# Designing a minibinder for an anti-sigma factor

The binder covers a mostly helical surface on an anti-sigma factor from an Actinomycetota bacterium, where acidic side chains lie among hydrophobic ones. Structures and changes in binding alike come from computer prediction, and none has been measured.

Target sequence: MEETENQIHVELPVKKEYARLLRLIVSGVASRMNFDLDGVDDLKIAVEEAYLMAMRGKVNSPLKTSFDMMADRLQITFQGTTRSQAGTEDQKENFGNFILDAVVDEMEINQSNTDFNVRMVKYL

Starting binder, 67 residues: SRERRRRVRRALAGMSEEEAKRVFEKGFAIAAENGLSSMSEEEIAAFAAAALFLLKNNRELFEKLKN

The predicted pose of the binder on its target:
């Protein structure tokens, strides 16, 4: 019950200048939760990297984001659509995965010719 | 993953930009040639710390070195 009361949804254009806005949002969310400074920094890096993945994947505006503030963790999702271009738009960014793996506890990245989905979880 | 993050933070402490560049270039080359699975946990932590340092302090250099 309390878990459903602590969700924030934000839809953003997919443009370079909005990465900073996402960092500010997650900083505020993480600060409201009991994350320490390193955890807040990690989450700021995570949302920026995921947003850059959306930009590199040419995800259509808007990008839908959600922040689920749970008792023991923060779950963040990015959802969007992309243009279908066979083979040339479906590039995997293994390095982006590497960065996210270093800063979050769980991640799931699904990129296809039509859909972009990222789920990230960081425990307190 | 918590243990890796702890190692990353330890490696990040006191890191300079020149050290981050050197460590990142080395880790990137190893990962590209042999894969991340060939690296010890200490090597992975150092590589990740260097990447995070550059992302935080000089994103342009990070992008240049990654490509």
């Amino acid at each position: 019950m309390e878990e459903t009361e602590n969700q924030i949804h934000v839809e953003l254009p997919v443009k370079k200048e909005y990465a900073r806005l996402l960092r500010l949002i997650v900083s505020g969310v993480a600060s409201r939760m009991n994350f320490d400074l390193d955890g807040v920094d990690d989450l700021k890096i995570a949302v920026e990297e995921a947003y850059l993945m959306a930009m590199r994947g040419k995800v259509n505006s808007p990008l839908k984001t959600s922040f689920d503030m749970m008792a023991d963790r923060l779950q963040i999702t990015f959802q969007g659509t992309t243009r279908s271009q066979a083979g040339t738009e479906d590039q995997k960014e293994n390095f982006g995965n590497f960065i996210l793996d270093a800063v979050v506890d769980e991640m799931e990245i699904n990129q296809s010719n039509t859909d972009f989905n990222v789920r990230m979880v960081k425990y307190l | 993953s918590r243990e890796r993050r702890r190692r990353v933070r330890r490696a990040l402490a006191g890191m300079s930009e020149e050290e981050a560049k050197r460590v990142f270039e080395k880790g990137f080359a190893i990962a590209a040639e042999n894969g991340l699975s060939s690296m010890s946990e200490e090597e992975i932590a150092a590589f990740a710390a260097a990447a995070l340092f550059l992302l935080k302090n000089n994103r342009e250099l990070f992008e240049k070195l990654k490509n």

Each candidate mutates the current lead, initially this starting binder, and is compared with it. Mutations always refer to the binder, and target residues are marked as such.

## Arg4Tyr

Arg4, in helix 1, forms a salt bridge with target Asp101. Is Arg4Tyr predicted to bind more strongly than the current lead, or more weakly?

Result: Neither; predicted binding is about equal, and the lead stays. Tyr4 lies against target Asp101 and Ala102, so ring packing may offset the lost charge pair.

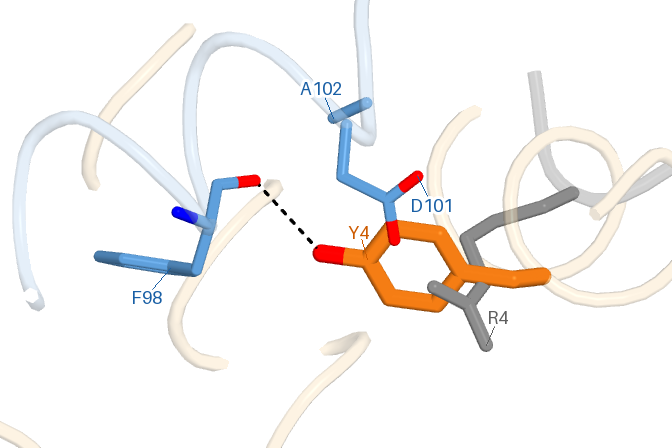
Arg4Tyr beside target Phe98, Asp101 and Ala102, with the old side chain gray, the new one orange and target residues blue. The close-ups each come from a single predicted structure, whose polar contacts are dashed; the description keeps to bonds found in a majority of the models.

## Ser1Tyr/Phe24Lys/Ile44Gln

Terminal Ser1 grazes target Asp101 and Val104. Phe24 in helix 2 rests on target Phe95, and Ile44 in helix 3 brushes target Phe98. Should we expect these mutations to leave binding intact, or change it?

Result: Predicted binding changes for the worse. The binder cannot be placed with confidence, perhaps because polar side chains replace hydrophobic ones near the target's phenylalanines.

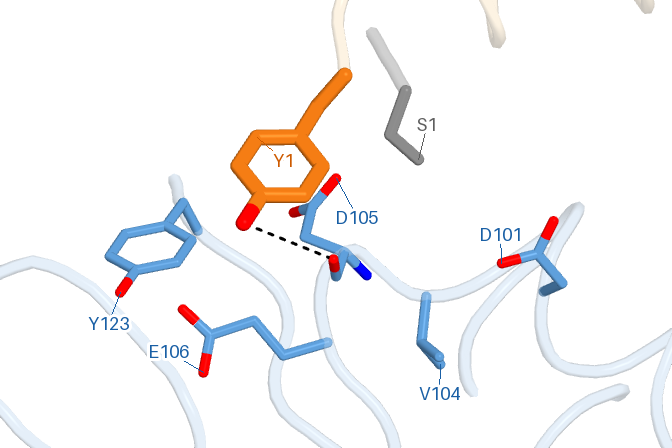
Ser1Tyr near target Asp101, Val104 and Asp105.

## Arg4Tyr/Ser38Gly/Ala51Lys

Arg4 pairs with target Asp101, loop residue Ser38 has no lasting target contact, and Ala51 in helix 3 only skims target Phe95 and Ile99. Does this candidate cost any predicted binding?

Result: No, it gains predicted binding and becomes the lead. The pose shifts. Lys51 forms a salt bridge with target Glu49 and packs on target Ile99, a good use of lysine's charged tip and hydrocarbon stem. Tyr4 hydrogen-bonds to the backbone of target Phe98 and packs on target Asp101 and Ala102, while Gly38 makes no steady contact.

Elsewhere, binder Arg5 gains a salt bridge to target Asp101 and binder Arg9 loses one to target Asp42. Arg4Tyr alone was neutral, so the gain probably needs at least one of its companions.

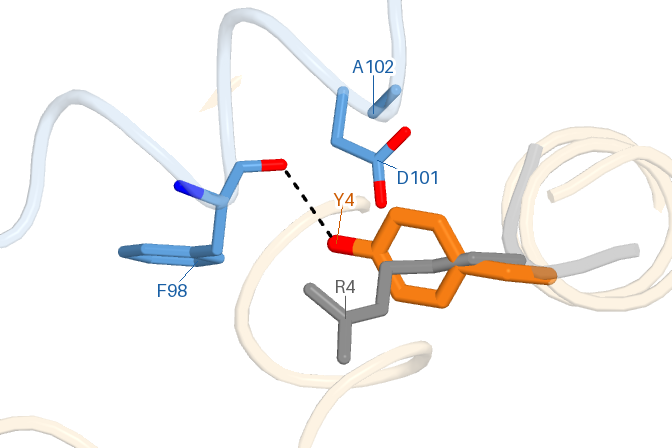
Arg4Tyr near target Phe98, Asp101 and Ala102, with the old binder laid onto the new pose.

## Ser37Val

Ser37 sits in the loop before helix 3, without steady target contact. Should Ser37Val count as a predicted gain of binding?

Result: Yes, predicted binding improves, making this the new lead. Val37 also stays off the target. Binder Ala48 now meets target Phe95, which binder Phe28 and Ala31 leave, and binder Phe47 leaves target Phe98. These contacts do not explain the gain; an effect on loop shape is possible.

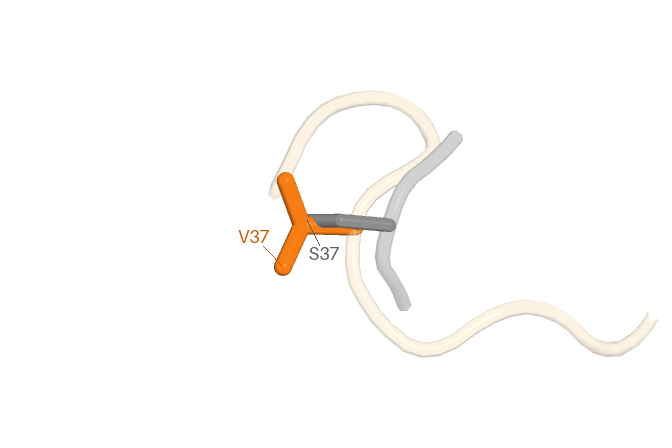
Ser37Val, with the old binder laid onto the new pose and no target residue close enough to draw.

## Arg5His/Arg9Ala/Arg59Tyr

In helix 1, Arg5 pairs with target Asp101, while Arg9 has no steady partner. Arg59 in helix 4 pairs with target Glu48, close to the like-charged target Arg23. Is the modelled binding stronger or weaker?

Result: Much weaker in the prediction, and the lead stands. No reliable pose emerges. Stripping positive charge from a binder that faces acidic residues is a plausible cause.

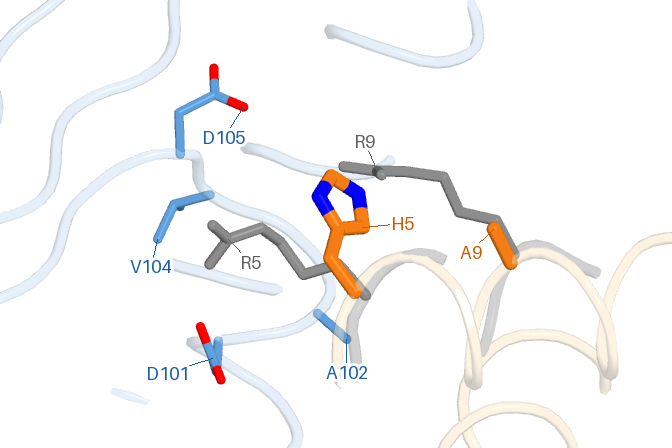
Arg5His/Arg9Ala laid onto the earlier pose, near target Asp101, Ala102, Val104 and Asp105.

## Leu36Ser/Ala48Phe/Lys51Phe

Loop residue Leu36 lies on target Phe95 and Phe98, and Ala48 in helix 3 on target Phe95. Lys51 pairs with target Glu49 and touches target Phe95 and Ile99. Should we expect binding to hold or change?

Result: Predicted binding worsens sharply, and the binder's position is uncertain. The candidate gives up a leucine and a salt bridge, and its new rings may crowd the interface.

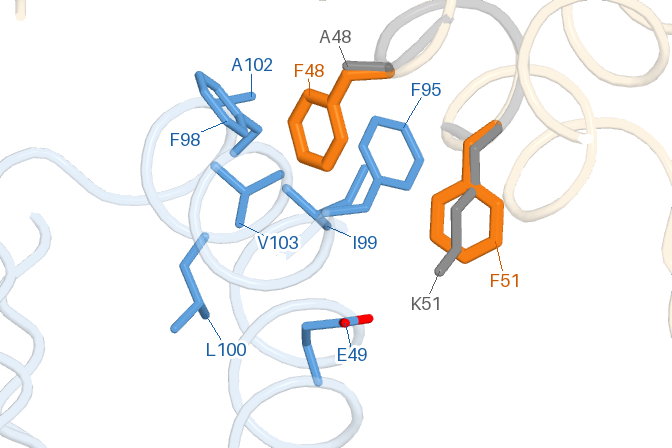
Ala48Phe/Lys51Phe laid onto the earlier pose, near target Glu49, Phe95, Phe98 and Ile99.

## Leu36Val/Leu55Met/Lys56Asn

Leu36 covers target Phe95 and Phe98. In helix 3, Leu55 and Lys56 both touch target Ile45, and Lys56 pairs with target Asp42. Is there a predicted cost?

Result: Yes, a large loss of predicted binding, with no trustworthy pose. Even modest hydrophobic swaps alter shape, and asparagine cannot form a salt bridge; any of these could matter.

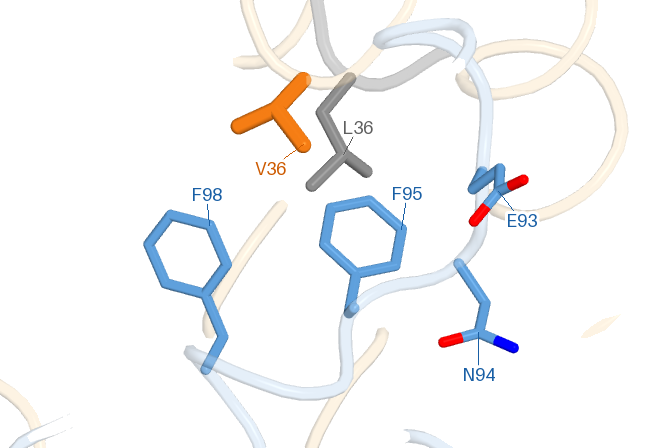
Leu36Val near target Glu93, Asn94, Phe95 and Phe98.

## Ala31Leu/Glu41Leu/Phe47Leu

Ala31 in helix 2 and Glu41 in helix 3 lack steady target contacts, while Phe47 in helix 3 packs on target Phe95. Is this a gain-of-binding candidate in the prediction?

Result: Yes, the predicted gain is large, and it takes the lead. Leu31 reaches target Phe95, Leu47 keeps that contact, and binder Ile44 joins them. Leu41 stays off the target. A snugger hydrophobic pocket around the ring is a likely reason, though no mutation can be credited alone.

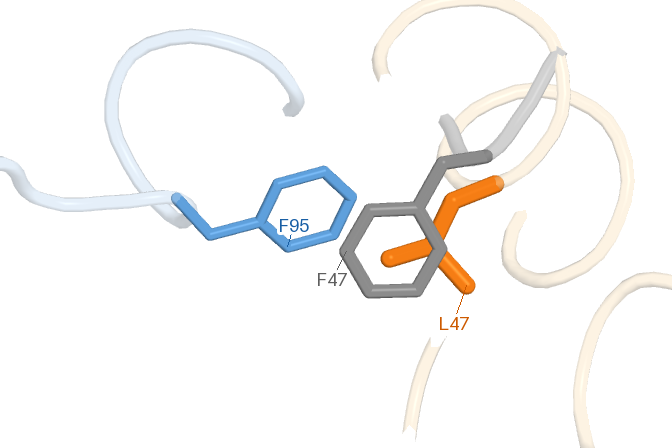
Phe47Leu beside target Phe95.

## Arg5Lys/Val37Arg/Leu52Lys

Arg5 pairs with target Asp101 and hydrogen-bonds to the backbone of target Asp101 and Asp105. Val37 has no steady contact, and Leu52 in helix 3 lies on target Ile45 and Val103. Do we predict a stronger binder or a weaker one?

Result: Neither; computed binding is similar, so the lead is unchanged. Lys5 keeps the salt bridge and bonds to the backbone of target Asp101 and Val104. Arg37 finds no partner. Lys52 leaves target Val103 but holds target Ile45 and pairs with target Asp42, perhaps an even trade.

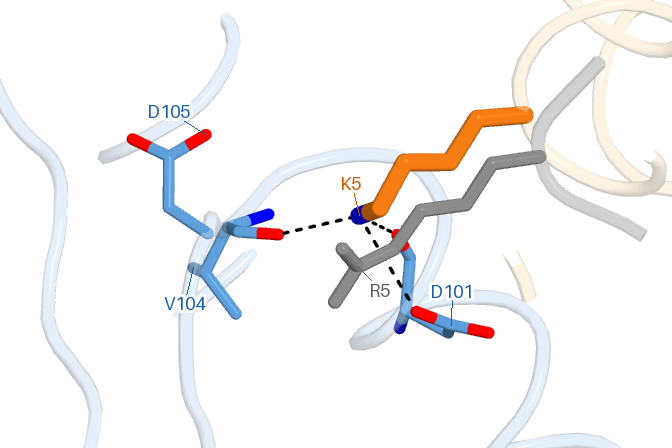
Arg5Lys near target Asp101, Val104 and Asp105.

## Leu31Lys/Ile44Val/Arg59Glu

Leu31 touches target Phe95, Ile44 touches target Phe95 and Phe98, and Arg59 pairs with target Glu48. Will predicted binding stay intact?

Result: No, it is predicted to fall steeply. Lys31 only grazes target Phe95, Val44 keeps its contacts, and Glu59 loses hold of the target. Charge beside the ring and an acid replacing the partner of target Glu48 are both plausible liabilities.

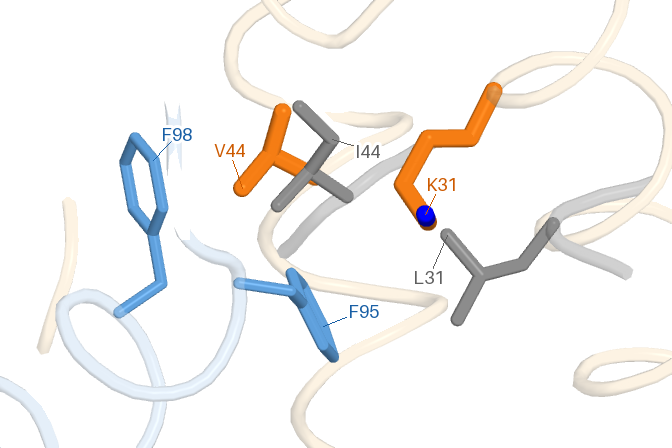
Leu31Lys/Ile44Val beside target Phe95 and Phe98.

## Gly35Ala

Gly35, in the loop just before Leu36, makes no lasting target contact. Does adding a methyl group cost predicted binding?

Result: Yes, predicted binding drops. Ala35 brushes target Gln91 and binder Val8 meets target Ala102, neither of which explains the loss. The loop may need a backbone conformation that glycine adopts more easily.

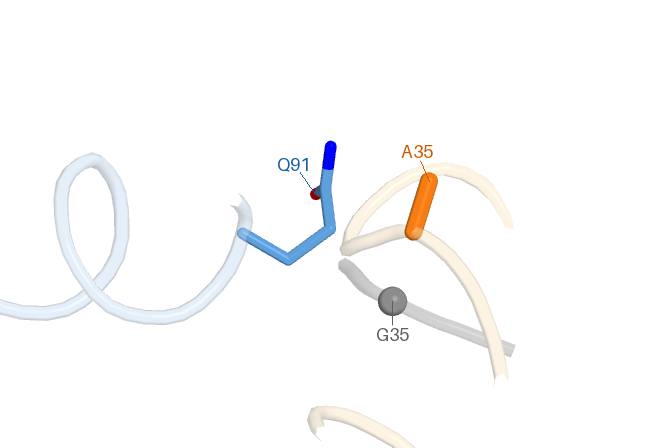
Gly35Ala near target Gln91.

## Tyr4Leu/Ile44Trp/Leu55Phe

Tyr4 packs on target Phe98, Asp101 and Ala102 and hydrogen-bonds to the backbone of target Phe98. Ile44 touches both target phenylalanines, and Leu55 touches target Ile45. Should we predict a gain of binding?

Result: No, predicted binding is far weaker, and the model settles on no convincing pose. Leucine lacks tyrosine's hydroxyl, and the bulky rings may not fit where aliphatic side chains did.

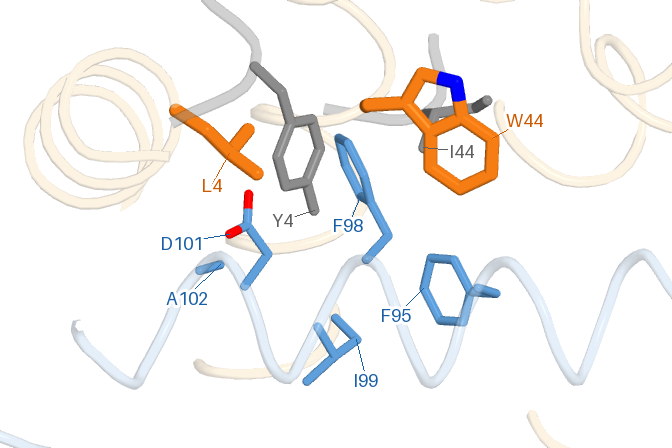
Tyr4Leu/Ile44Trp near target Phe95, Phe98, Asp101 and Ala102.

## Leu55Ala

Leu55, in helix 3, rests against target Ile45. Is the alanine candidate predicted to be stronger or weaker?

Result: Far weaker in predicted binding. Ala55 still touches target Ile45, but binder Ala48 leaves target Phe95. Binder Glu63 comes near the like-charged target Glu48, which also gains a salt bridge from binder Lys66. This lone mutation suggests that leucine's size and shape help seat the helix.

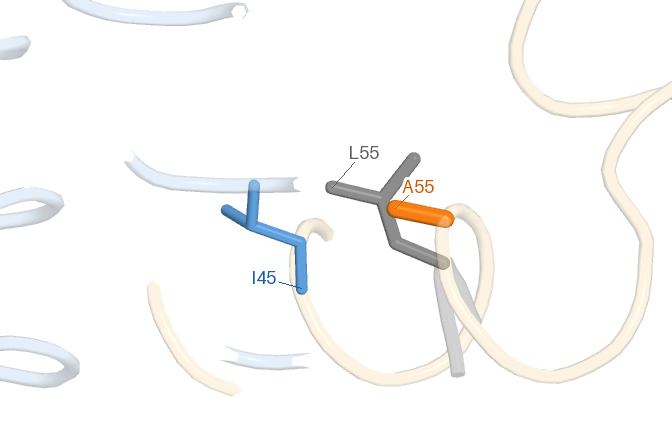
Leu55Ala beside target Ile45.

## Val37His/Ile44Met/Leu47Val

Val37 is off the interface, Ile44 packs on target Phe95 and Phe98, and Leu47 on target Phe95. Should we expect binding to change?

Result: Yes, predicted binding becomes much worse. Met44 and Val47 keep the same partners, His37 has none, and binder Glu63 approaches target Glu48. The contacts explain little, though the fit around the rings may be poorer.

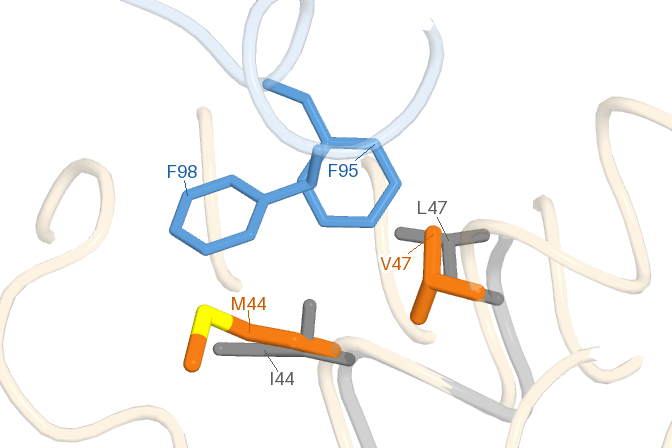
Ile44Met/Leu47Val beside target Phe95 and Phe98.

## Leu36Asp

Leu36 now spans target Glu93, Asn94, Phe95 and Phe98. Does aspartate here carry a predicted cost?

Result: Yes, predicted binding weakens. Asp36 retains only target Phe98. A short, charged side chain probably covers this patch poorly, consistent with the losses in candidates carrying serine or valine here.

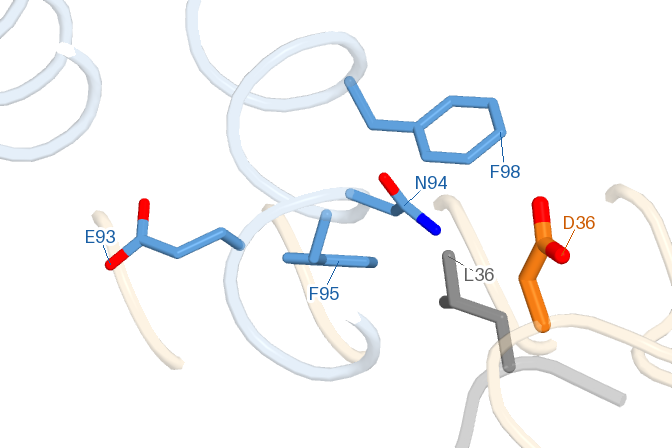
Leu36Asp near target Glu93, Asn94, Phe95 and Phe98.

## Tyr4Leu/Leu36Ala/Leu47Ile

Tyr4 lies along target Phe98, Asp101 and Ala102, Leu36 covers the target's loop and phenylalanines, and Leu47 touches target Phe95. Is a gain of binding predicted?

Result: No, predicted binding falls heavily. Leu4 and Ala36 each keep only target Phe98, and the hydrogen bond from position 4 disappears. Ile47 stays on target Phe95. Reduced coverage probably contributes.

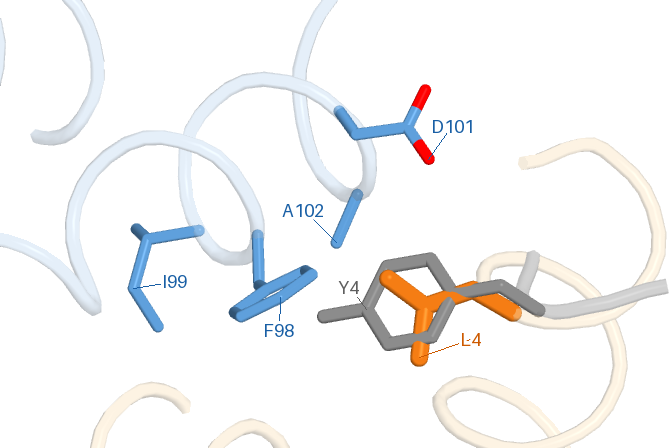
Tyr4Leu near target Phe98, Ile99, Asp101 and Ala102.

## Arg5Tyr/Leu52Val/Lys56Glu

Arg5 pairs with target Asp101, and Leu52 packs on target Ile45 and Val103. Lys56 pairs with target Asp42 and touches target Asp41 and Ile45. Is predicted binding stronger or weaker?

Result: Much weaker by prediction, with no dependable placement. The charges behind both salt bridges are gone, and Glu56 would probably be repelled by the target's aspartates.

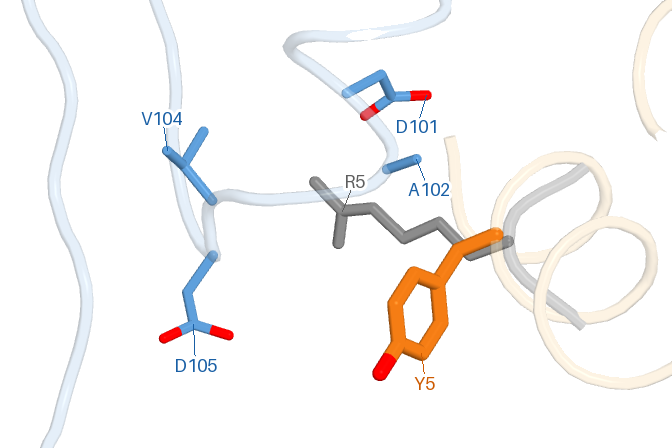
Arg5Tyr laid onto the earlier pose, near target Asp101, Ala102, Val104 and Asp105.

## Arg5Gln/Ile44Met/Lys56Arg

Arg5 pairs with target Asp101, Ile44 contacts target Phe95 and Phe98, and Lys56 pairs with target Asp42 while packing on target Asp41 and Ile45. Should we expect binding to remain intact?

Result: No, predicted binding declines greatly. Gln5 hydrogen-bonds to target Asp101 without a charge pair, Met44 leaves target Phe95, and Arg56 keeps the salt bridge but loses the packing. These losses may add up.

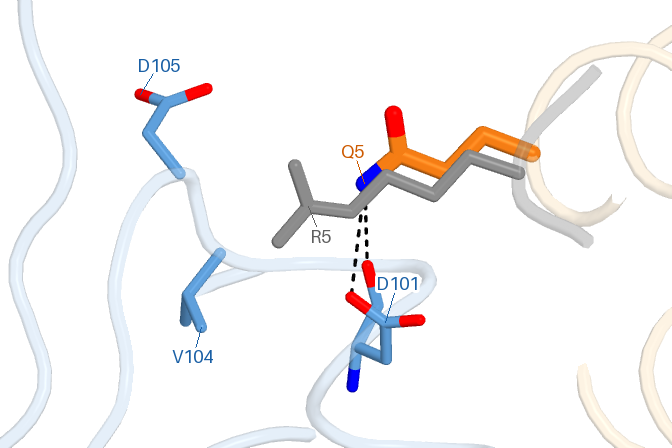
Arg5Gln near target Asp101, Val104 and Asp105.

## The resulting design

The best design carries Arg4Tyr/Ala31Leu/Ser37Val/Ser38Gly/Glu41Leu/Phe47Leu/Ala51Lys. It is predicted to bind far better than the start, with a confidently modelled interface.

Final sequence: SREYRRRVRRALAGMSEEEAKRVFEKGFAILAENGLVGMSLEEIAALAAAKLFLLKNNRELFEKLKN

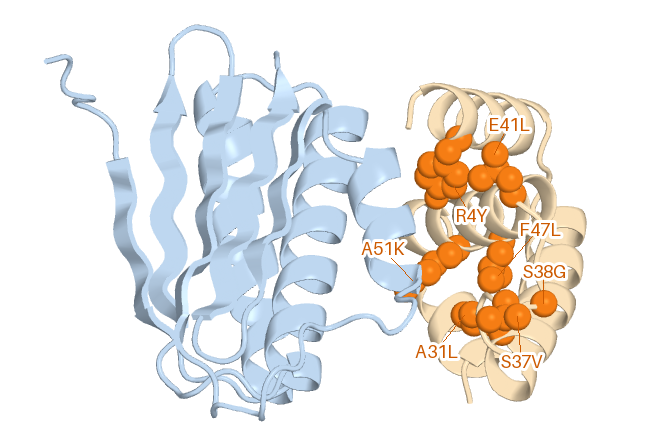
The final complex, with the target pale blue, the binder pale orange and side chains that differ from the start as orange spheres.

## What this target wants

The predictions favor close hydrophobic packing around target Phe95 and Phe98, supplied by binder Leu31, Leu36, Ile44, Leu47 and Ala48, with Tyr4 adding packing and a hydrogen bond. They also favor leucine at binder position 55, against target Ile45. Single mutations support Leu36 and Leu55; the others changed in groups or, for Tyr4, made no difference alone.

Around this core, the predictions favor positive charge facing the target's acids: binder Arg5 or Lys5 for target Asp101, Lys51 for target Glu49, Lys56 for target Asp42 and Arg59 for target Glu48. These preferences also rest on combined mutations. Binder position 52 appears to accept leucine or lysine. In the binder's loop, Gly35 is favored over alanine and Val37 over serine, although neither steadily touches the target.

The predictions argue against shrinking binder Leu36 or Leu55, placing charge against target Phe95, forcing large rings into binder positions 44, 48, 51 or 55, and removing or reversing the positive charges that meet the target's acids.